The target was a DUF6979 family protein from Flavobacteriaceae: MKEKISNYNKYGLAAKEATLMGGNPVESWGIAVKDFESKSAKIKGCPKNAFLGLCEAGLVKGIKPVSYFKRKRENLNKKYAIKAVELLALDSNLSKNELWKKVREELSIGEKEHNSQMDVVLALWDKKLIQLK

The starting binder was a nanobody, numbered here sequentially rather than by an antibody scheme: QVQLQESGGGLVQPGGSLRLSCTASESLSSILSMGWYRQISGKERELVARITLFADLADYSDSVKGRFTITRDNTKNTVYLQMNSLKRGDTAVYYCNARLKRNGKLQNIWGQGTQVTVSS

Predicted complex (target, then binder):
């Protein structure tokens, strides 16, 4: 059966799977990425930190809103992800490229490519795994 | 439709402080984000600060970071902008904005504006 073309990559799928596992999202993320082809893909920080940032904010269904980071430091990936959730709540039809463009505009980020953070947000949004408080 | 009432503007000397208030006609729980924009005479309206209400996450323009703070009080349906270390370049009309989605439609709601003048 041909899979449906989606707006998100393997990191979006990893976020979805980690959410559905429940429990500790740090551990669940590790499981969701364990079969990625390379070590650099398994340890990529940007999508992981976006996912955990959403979890910390209480925006992911079934995941406790506690700190998942060892240090209290500004998490830019969390900021990107939360802004993306706001923008999707305002316009759920945004494509990945449109979403990232609007995030950059809202946060006054220059020309910068995202590193799968939008894939995480879109996967969770499309699967109805985002909850607004 | 949500209505926004700003207050707290006025005349202040350089280095002084003001606190702006923006009160919504509905609970803040029905609003996705609120913020302030300003219009300096002869220029276009520009973002100053915004708070994403469902996440308590504040964003600031570079020109005000470290000087301005946006906060909320759910019991009063109000968002505040604390403006410290004011400079003559901060002189502008400040407009409150609220973003929400109602009946599937994006709504951007604006207040009438409040004047802030920084002058000796």
């Amino acid at each position: 059966m041909k899979e449906k073309i989606s707006n998100y990559n393997k990191y979006g799928l990893a976020a979805k799977e980690a959410t559905l596992m429940g429990g500790n999202p740090v551990e669940s993320w590790g499981i969701a990425v364990k079969d990625f082809e390379s070590k650099s893909a398994k340890i990529k920080g940007c999508p992981k930190n976006a996912f955990l940032g959403l979890c910390e904010a209480g925006l992911v269904k079934g995941i406790k809103p506690v700190s998942y980071f060892k240090r209290k430091r500004e998490n830019l990936n969390k900021k990107y992800a939360i802004k993306a959730v706001e923008l999707l709540a305002l316009d759920s039809n945004l494509s990945k490229n449109e979403l990232w463009k609007k995030v950059r505009e809202e946060l006054s980020i220059g020309e910068k490519e995202h590193n799968s953070q939008m894939d995480v947000v879109l996967a969770l949004w499309d699967k109805k795994l985002i909850q607004l408080k | 439709q949500v209505q926004l009432q700003e207050s707290g503007g006025g005349l202040v000397q350089p280095g002084g402080s003001l606190r702006l208030s923006c009160t919504a006609s509905e609970s803040l729980s029905s609003i996705l984000s609120m913020g302030w924009y300003r219009q300096i005479s002869g220029k276009e309206r520009e973002l100053v600060a915004r708070i994403t209400l469902f996440a308590d996450l504040a964003d600031y323009s570079d020109s005000v970071k470290g000087r301005f703070t946006i906060t909320r009080d759910n019991t009063k349906n109000t968002v505040y902008l604390q403006m410290n270390s004011l400079k003559r370049g901060d002189t502008a009309v400040y407009y409150c904005n609220a973003r929400l989605k109602r009946n599937g439609k994006l709504q951007n709601i604006w207040g009438q504006g409040t004047q802030v003048t920084v002058s000796s």

Every structure and binding effect that follows was computed rather than measured.

With L57D, the first design, the predicted complex seemed more loosely bound than the starting one. Leu57, in the binder's CDR2 loop, had rested against the target's Lys79 and Ile82. Aspartate still touched Ile82 and formed a salt bridge with Lys79, which also gained a hydrogen bond from the backbone of the binder's Ala58. That sounded like a good trade, but a charged group pays to shed its water, and the new bonds probably did not make up for that and the lost nonpolar surface. Leucine stayed.

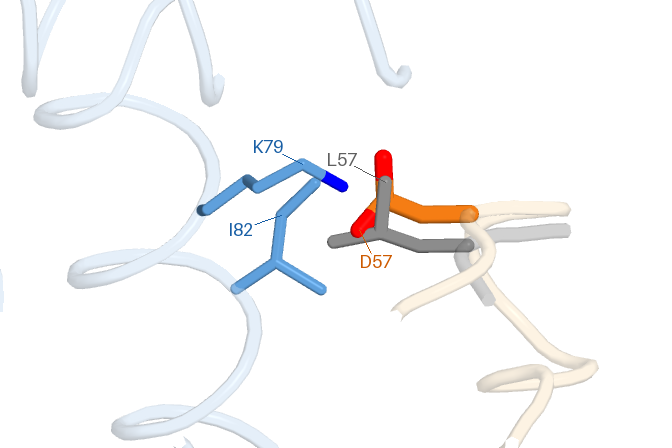
L57D beside the target's Lys79 and Ile82, with the old side chain in gray, the new one in orange and target residues in blue. Only one of the repeated predictions is pictured each time, with dashes for its possible hydrogen bonds; the text follows the consensus of the predictions, so the two can differ.

Under F54S, the modelled interface became far weaker. Phe54 in CDR2 had nestled among the target's Leu59, Val85, Glu86 and Leu132, a largely hydrophobic patch. With serine there, the binder could not be placed on the target with any certainty. A small polar side chain presumably could not cover what the ring had covered, and the edit was dropped.

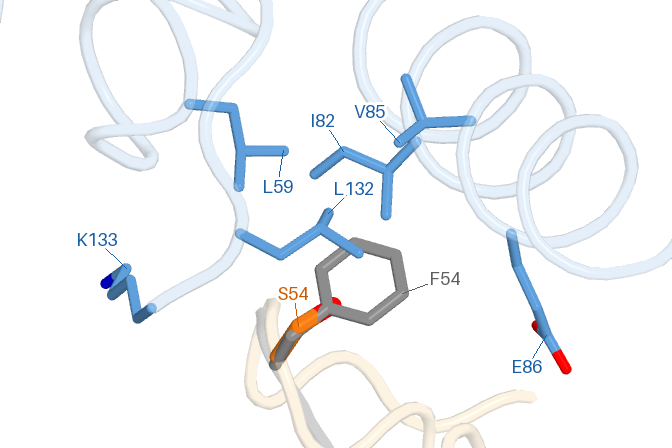
F54S, laid onto the earlier design's pose, with the target's Leu59, Val85, Glu86 and Leu132.

Carrying L57R, the binder was predicted to bind much less readily than the starting design. Arginine lay against the target's Lys79 and Ile82 as leucine had, but its neighbours suffered. The binder's Asp59 lost its salt bridge to Lys79, Thr52 its hydrogen bond to the target's Glu86, and Lys101 its contact with the target's Leu90, while the framework's Lys65 came close to Lys79. Extra positive charge beside a target lysine may have unsettled the whole fit. The starting design remained the best so far.

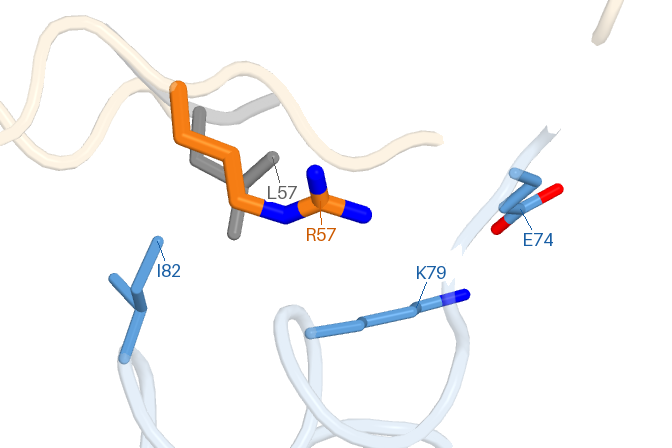
L57R with the target's Glu74, Lys79 and Ile82.

With T52I in place, the binder plausibly bound better, according to the prediction. Thr52 in CDR2 had touched the target's Glu86 and made a hydrogen bond to it. Isoleucine gave up that bond but reached across Ile82, Lys83 and Glu86. Even charged residues have hydrocarbon stems, and covering these along with Ile82 was apparently worth more than the hydrogen bond. This became the best design so far.

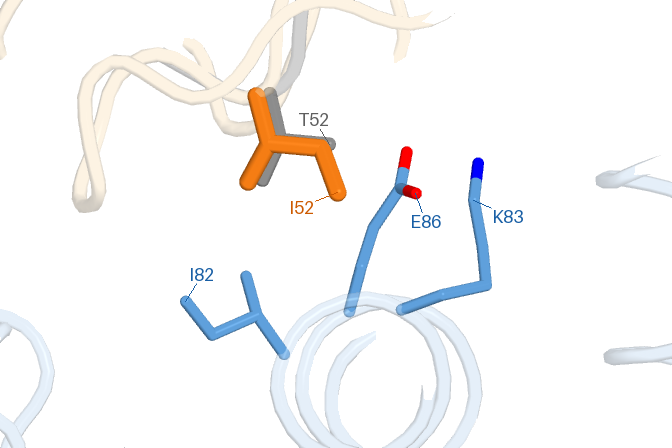
T52I with the target's Ile82, Lys83 and Glu86.

L57F, added next, seemed to help the computed binding. Phenylalanine kept leucine's contacts with the target's Lys79 and Ile82 and extended to Lys78, although the binder's Asp59 slipped away from the target's Leu107. Since a charge of either sign had fared badly here, the likely preference was for a broad nonpolar surface over Ile82 and the lysine stems. L57F was carried forward with T52I.

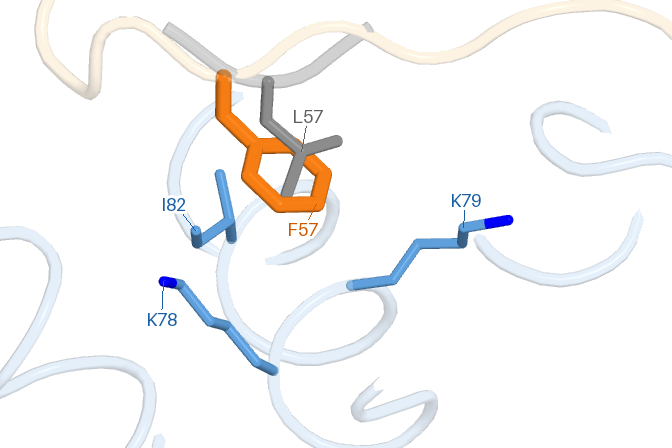
L57F with the target's Lys78, Lys79 and Ile82.

With R99K, the modelled complex seemed far more loosely bound. Arg99 in CDR3 had formed salt bridges with the target's Glu86 and Glu106 and leaned on Leu90, despite the nearby positive charge of Lys83. Lysine held on to Glu106 and Leu90 but let go of Glu86, which paired with the binder's Arg50 instead. Charge alone was evidently not enough, perhaps because arginine's wide guanidinium group could span the glutamates and lysine's compact tip could not. Arginine stayed.

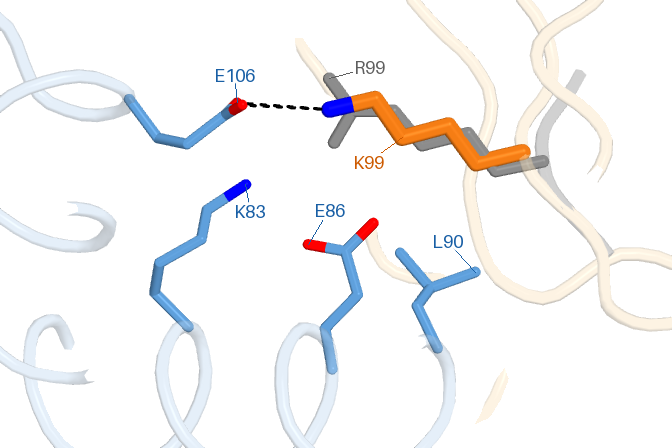
R99K with the target's Lys83, Glu86, Leu90 and Glu106.

Under K105I, the predicted interface became neither clearly stronger nor weaker. Neither lysine nor isoleucine made lasting contact with the target from this CDR3 position, so the added hydrophobic surface probably had nothing to cover. The best design so far was still T52I+L57F.

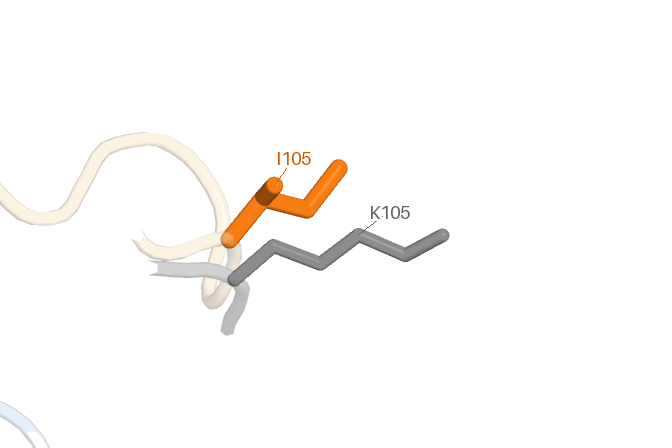
K105I, with no target residue near enough to be drawn.

Given R99Y, the binder was expected to bind far less readily. Where arginine had linked the target's Glu86 and Glu106, the tyrosine design yielded no trustworthy arrangement, so there were no new contacts to interpret. A rigid, neutral ring could not make those salt bridges and may also have been hard to accommodate. The edit was set aside.

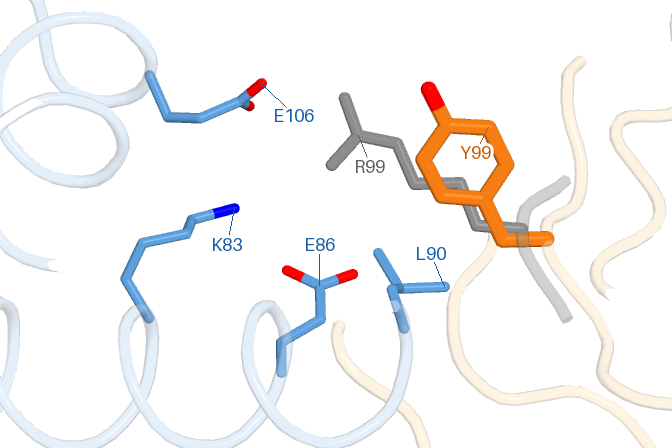
R99Y with the target's Lys83, Glu86, Leu90 and Glu106.

With A55G in place, the modelled binder plausibly bound much worse. The methyl group of Ala55 in CDR2 had sat against the target's Ile82. Glycine had no persistent contact, and the binder's Phe57 also lost touch with the target's Lys78. Removing that methyl may have both opened a gap and made the loop more flexible, so that a tiny edit had a large effect. Alanine stayed.

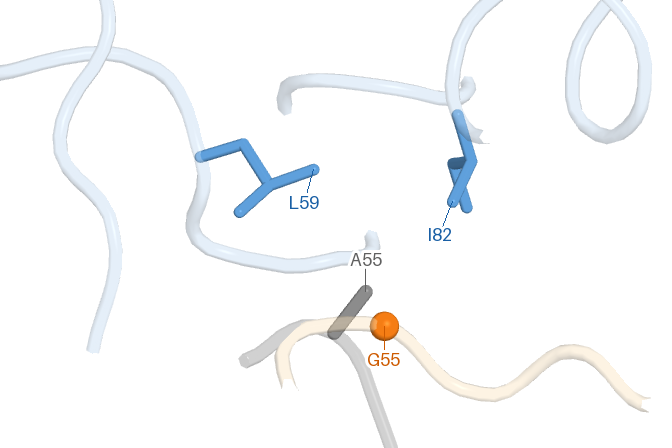
A55G with the target's Leu59 and Ile82.

F54H seemed to hurt predicted binding badly. Histidine kept a ring at the position that had faced the target's Leu59, Val85, Glu86 and Leu132, yet no reliable complex emerged. Taken with the serine result, this suggested that the patch needed phenylalanine's size and hydrophobicity, which a smaller, polar ring could not supply. Phenylalanine was retained.

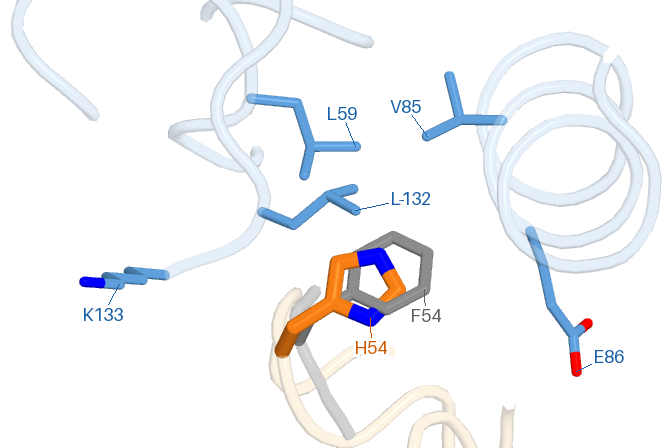
F54H with the target's Leu59, Val85, Glu86 and Leu132.

With A55L, the computed complex seemed much more loosely bound. Alanine had fitted against the target's Ile82, whereas leucine left the binder's placement uncertain. Crowding was a reasonable guess: with glycine also faring poorly, the site appeared to need a methyl group and to have little room for more. The edit was not kept.

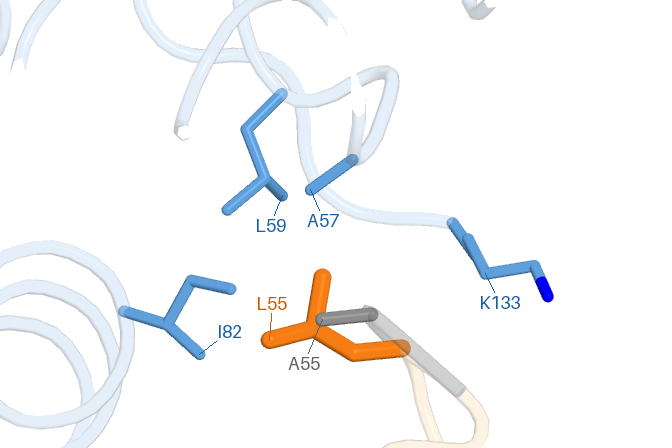
A55L with the target's Ala57, Leu59, Ile82 and Lys133.

Under R50L, the interface was predicted to become weaker. Arg50 in CDR2 had stood close to the target's Lys83, and leucine removed that apparent repulsion while only grazing the lysine. Those contacts did not explain the loss. Arginine may have helped through a longer-range attraction to the target's Glu86, or by supporting the binder's own structure, and it stayed.

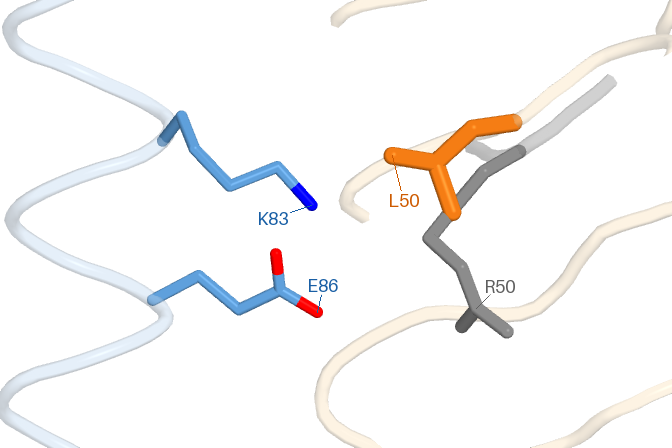
R50L with the target's Lys83 and Glu86.

Bearing I52P, the binder was computed to bind far less readily. Isoleucine had covered the target's Ile82, Lys83 and Glu86, but proline merely brushed Ile82, and the binder's Ala55 lost its hold on that same residue. Glu86 gained packing from the binder's Ser33 and a salt bridge from Arg50, without rescuing the design. Proline probably offered too little reach and distorted the backbone leading into the loop. Isoleucine remained.

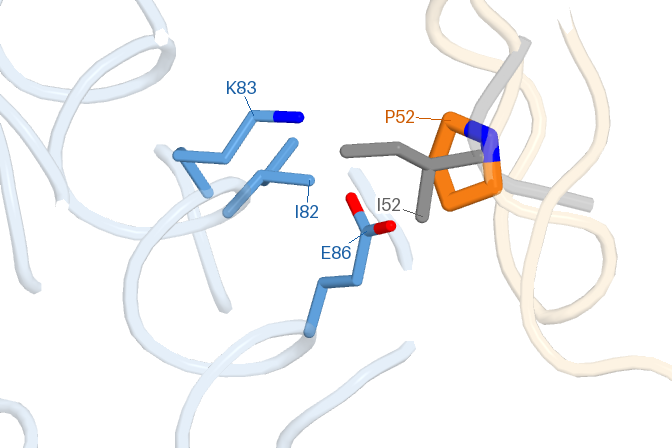
I52P with the target's Ile82, Lys83 and Glu86.

With L106A in place, the prediction was that the binder plausibly bound better. This CDR3 residue touched the target's Leu90 both before and after, so the contacts offered no explanation. Perhaps the smaller side chain let the loop settle with less crowding. T52I+L57F+L106A became the best design so far.

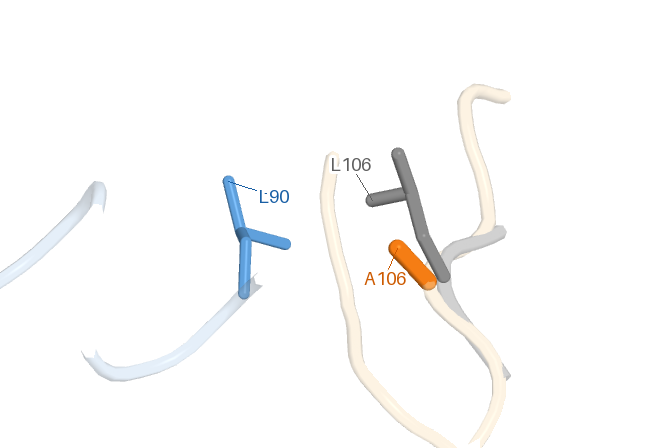
L106A with the target's Leu90.

L32I seemed roughly neutral for modelled binding. At this CDR1 position, both isomers lay against the target's Ala89 and Leu90, and the binder's Ser33 picked up some packing against the target's Glu86. That small hydrophobic patch appeared indifferent to where the side chain branched. Leucine stayed.

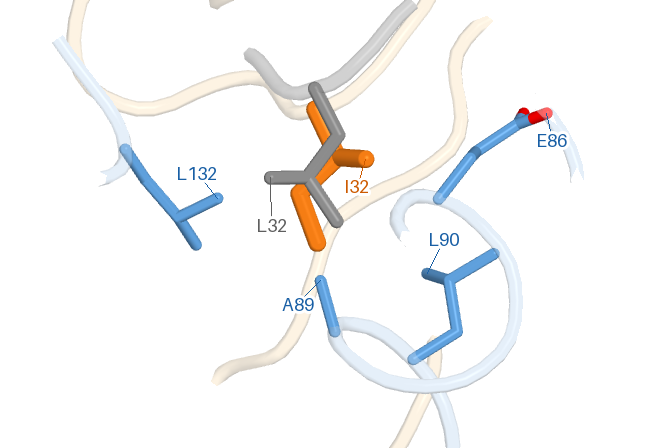
L32I with the target's Glu86, Ala89, Leu90 and Leu132.

With R50K, the predicted complex seemed about as tightly bound as before. Lysine, like arginine, sat near the target's Lys83, and it also formed a salt bridge with Glu86. Since leucine had done worse, positive charge seemed useful here even beside a target lysine, with either basic residue able to provide it. The edit was not carried forward.

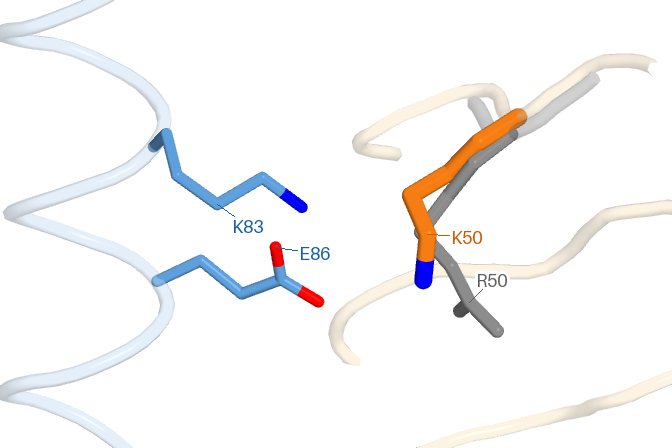
R50K with the target's Lys83 and Glu86.

Under R99L, the computed interface became weaker. Leucine rested against the target's Glu86 and Leu90 but gave up arginine's salt bridges to Glu86 and Glu106. The setback was milder than those with lysine or tyrosine, possibly because packing repaid part of the loss, though those edits had been made before L106A. No replacement had been seen to link the glutamates, and arginine stayed.

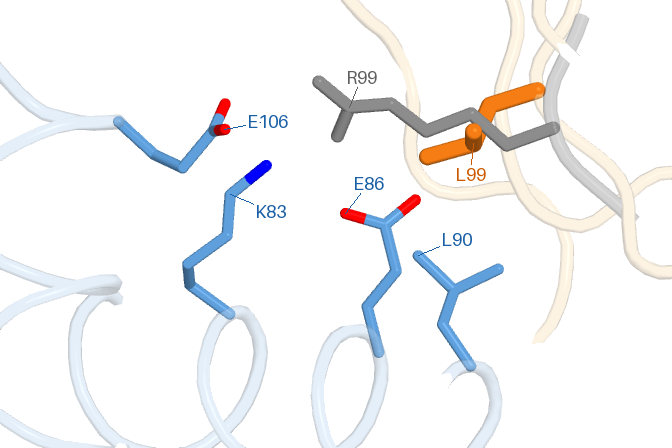
R99L with the target's Lys83, Glu86, Leu90 and Glu106.

Carrying D59Q, the binder was expected to bind much as before. Asp59 in CDR2 had formed a salt bridge with the target's Lys79. Glutamine instead made hydrogen bonds to the target's Lys83 and the backbone of Glu106, and touched Leu107. One set of polar contacts apparently stood in for the other, and aspartate was kept.

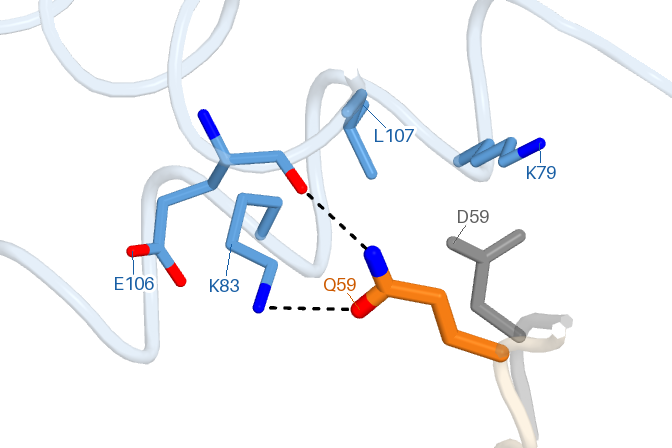
D59Q with the target's Lys79, Lys83, Glu106 and Leu107.

The best design overall was therefore T52I+L57F+L106A. It was predicted to bind far better than the starting nanobody, and its interface was modelled with confidence.

Its sequence was: QVQLQESGGGLVQPGGSLRLSCTASESLSSILSMGWYRQISGKERELVARIILFADFADYSDSVKGRFTITRDNTKNTVYLQMNSLKRGDTAVYYCNARLKRNGKAQNIWGQGTQVTVSS

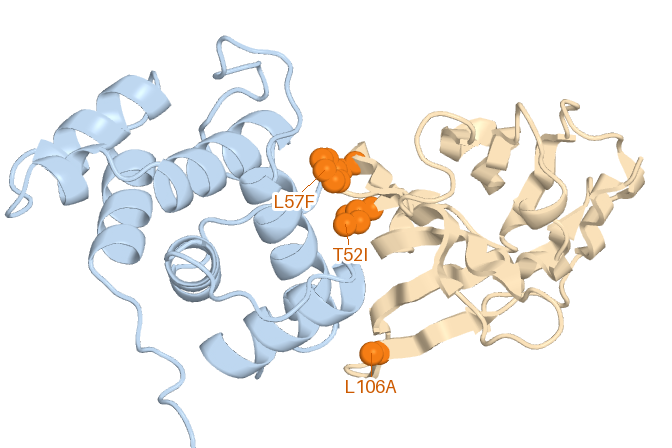
The whole final complex, with the target in pale blue, the binder in pale orange and the side chains changed by T52I+L57F+L106A as orange spheres.

So what did this target want from a binder? The predictions favored a closely fitted, nonpolar CDR2: Phe54 on the target's Leu59, Val85 and Leu132, with Ile52 and Phe57 covering the target's Ile82 and the neighbouring lysine stems, and a small Ala55 between them. They also favored arginine specifically at binder position 99, linking the target's Glu86 and Glu106.

Around that core, the preferences were looser. Binder position 50 accepted arginine or lysine, position 59 aspartate or glutamine, and position 32 leucine or isoleucine. Alanine did better than leucine at 106, and the edit at 105 made little difference.

What the predictions disfavored was charge at binder position 57, smaller polar residues at 54, glycine or bulk at 55, proline at 52, loss of the positive charge at 50, and every replacement tried for Arg99. A new salt bridge was never enough to improve a design, whereas wider nonpolar coverage around the target's Ile82 raised predicted binding at both 52 and 57.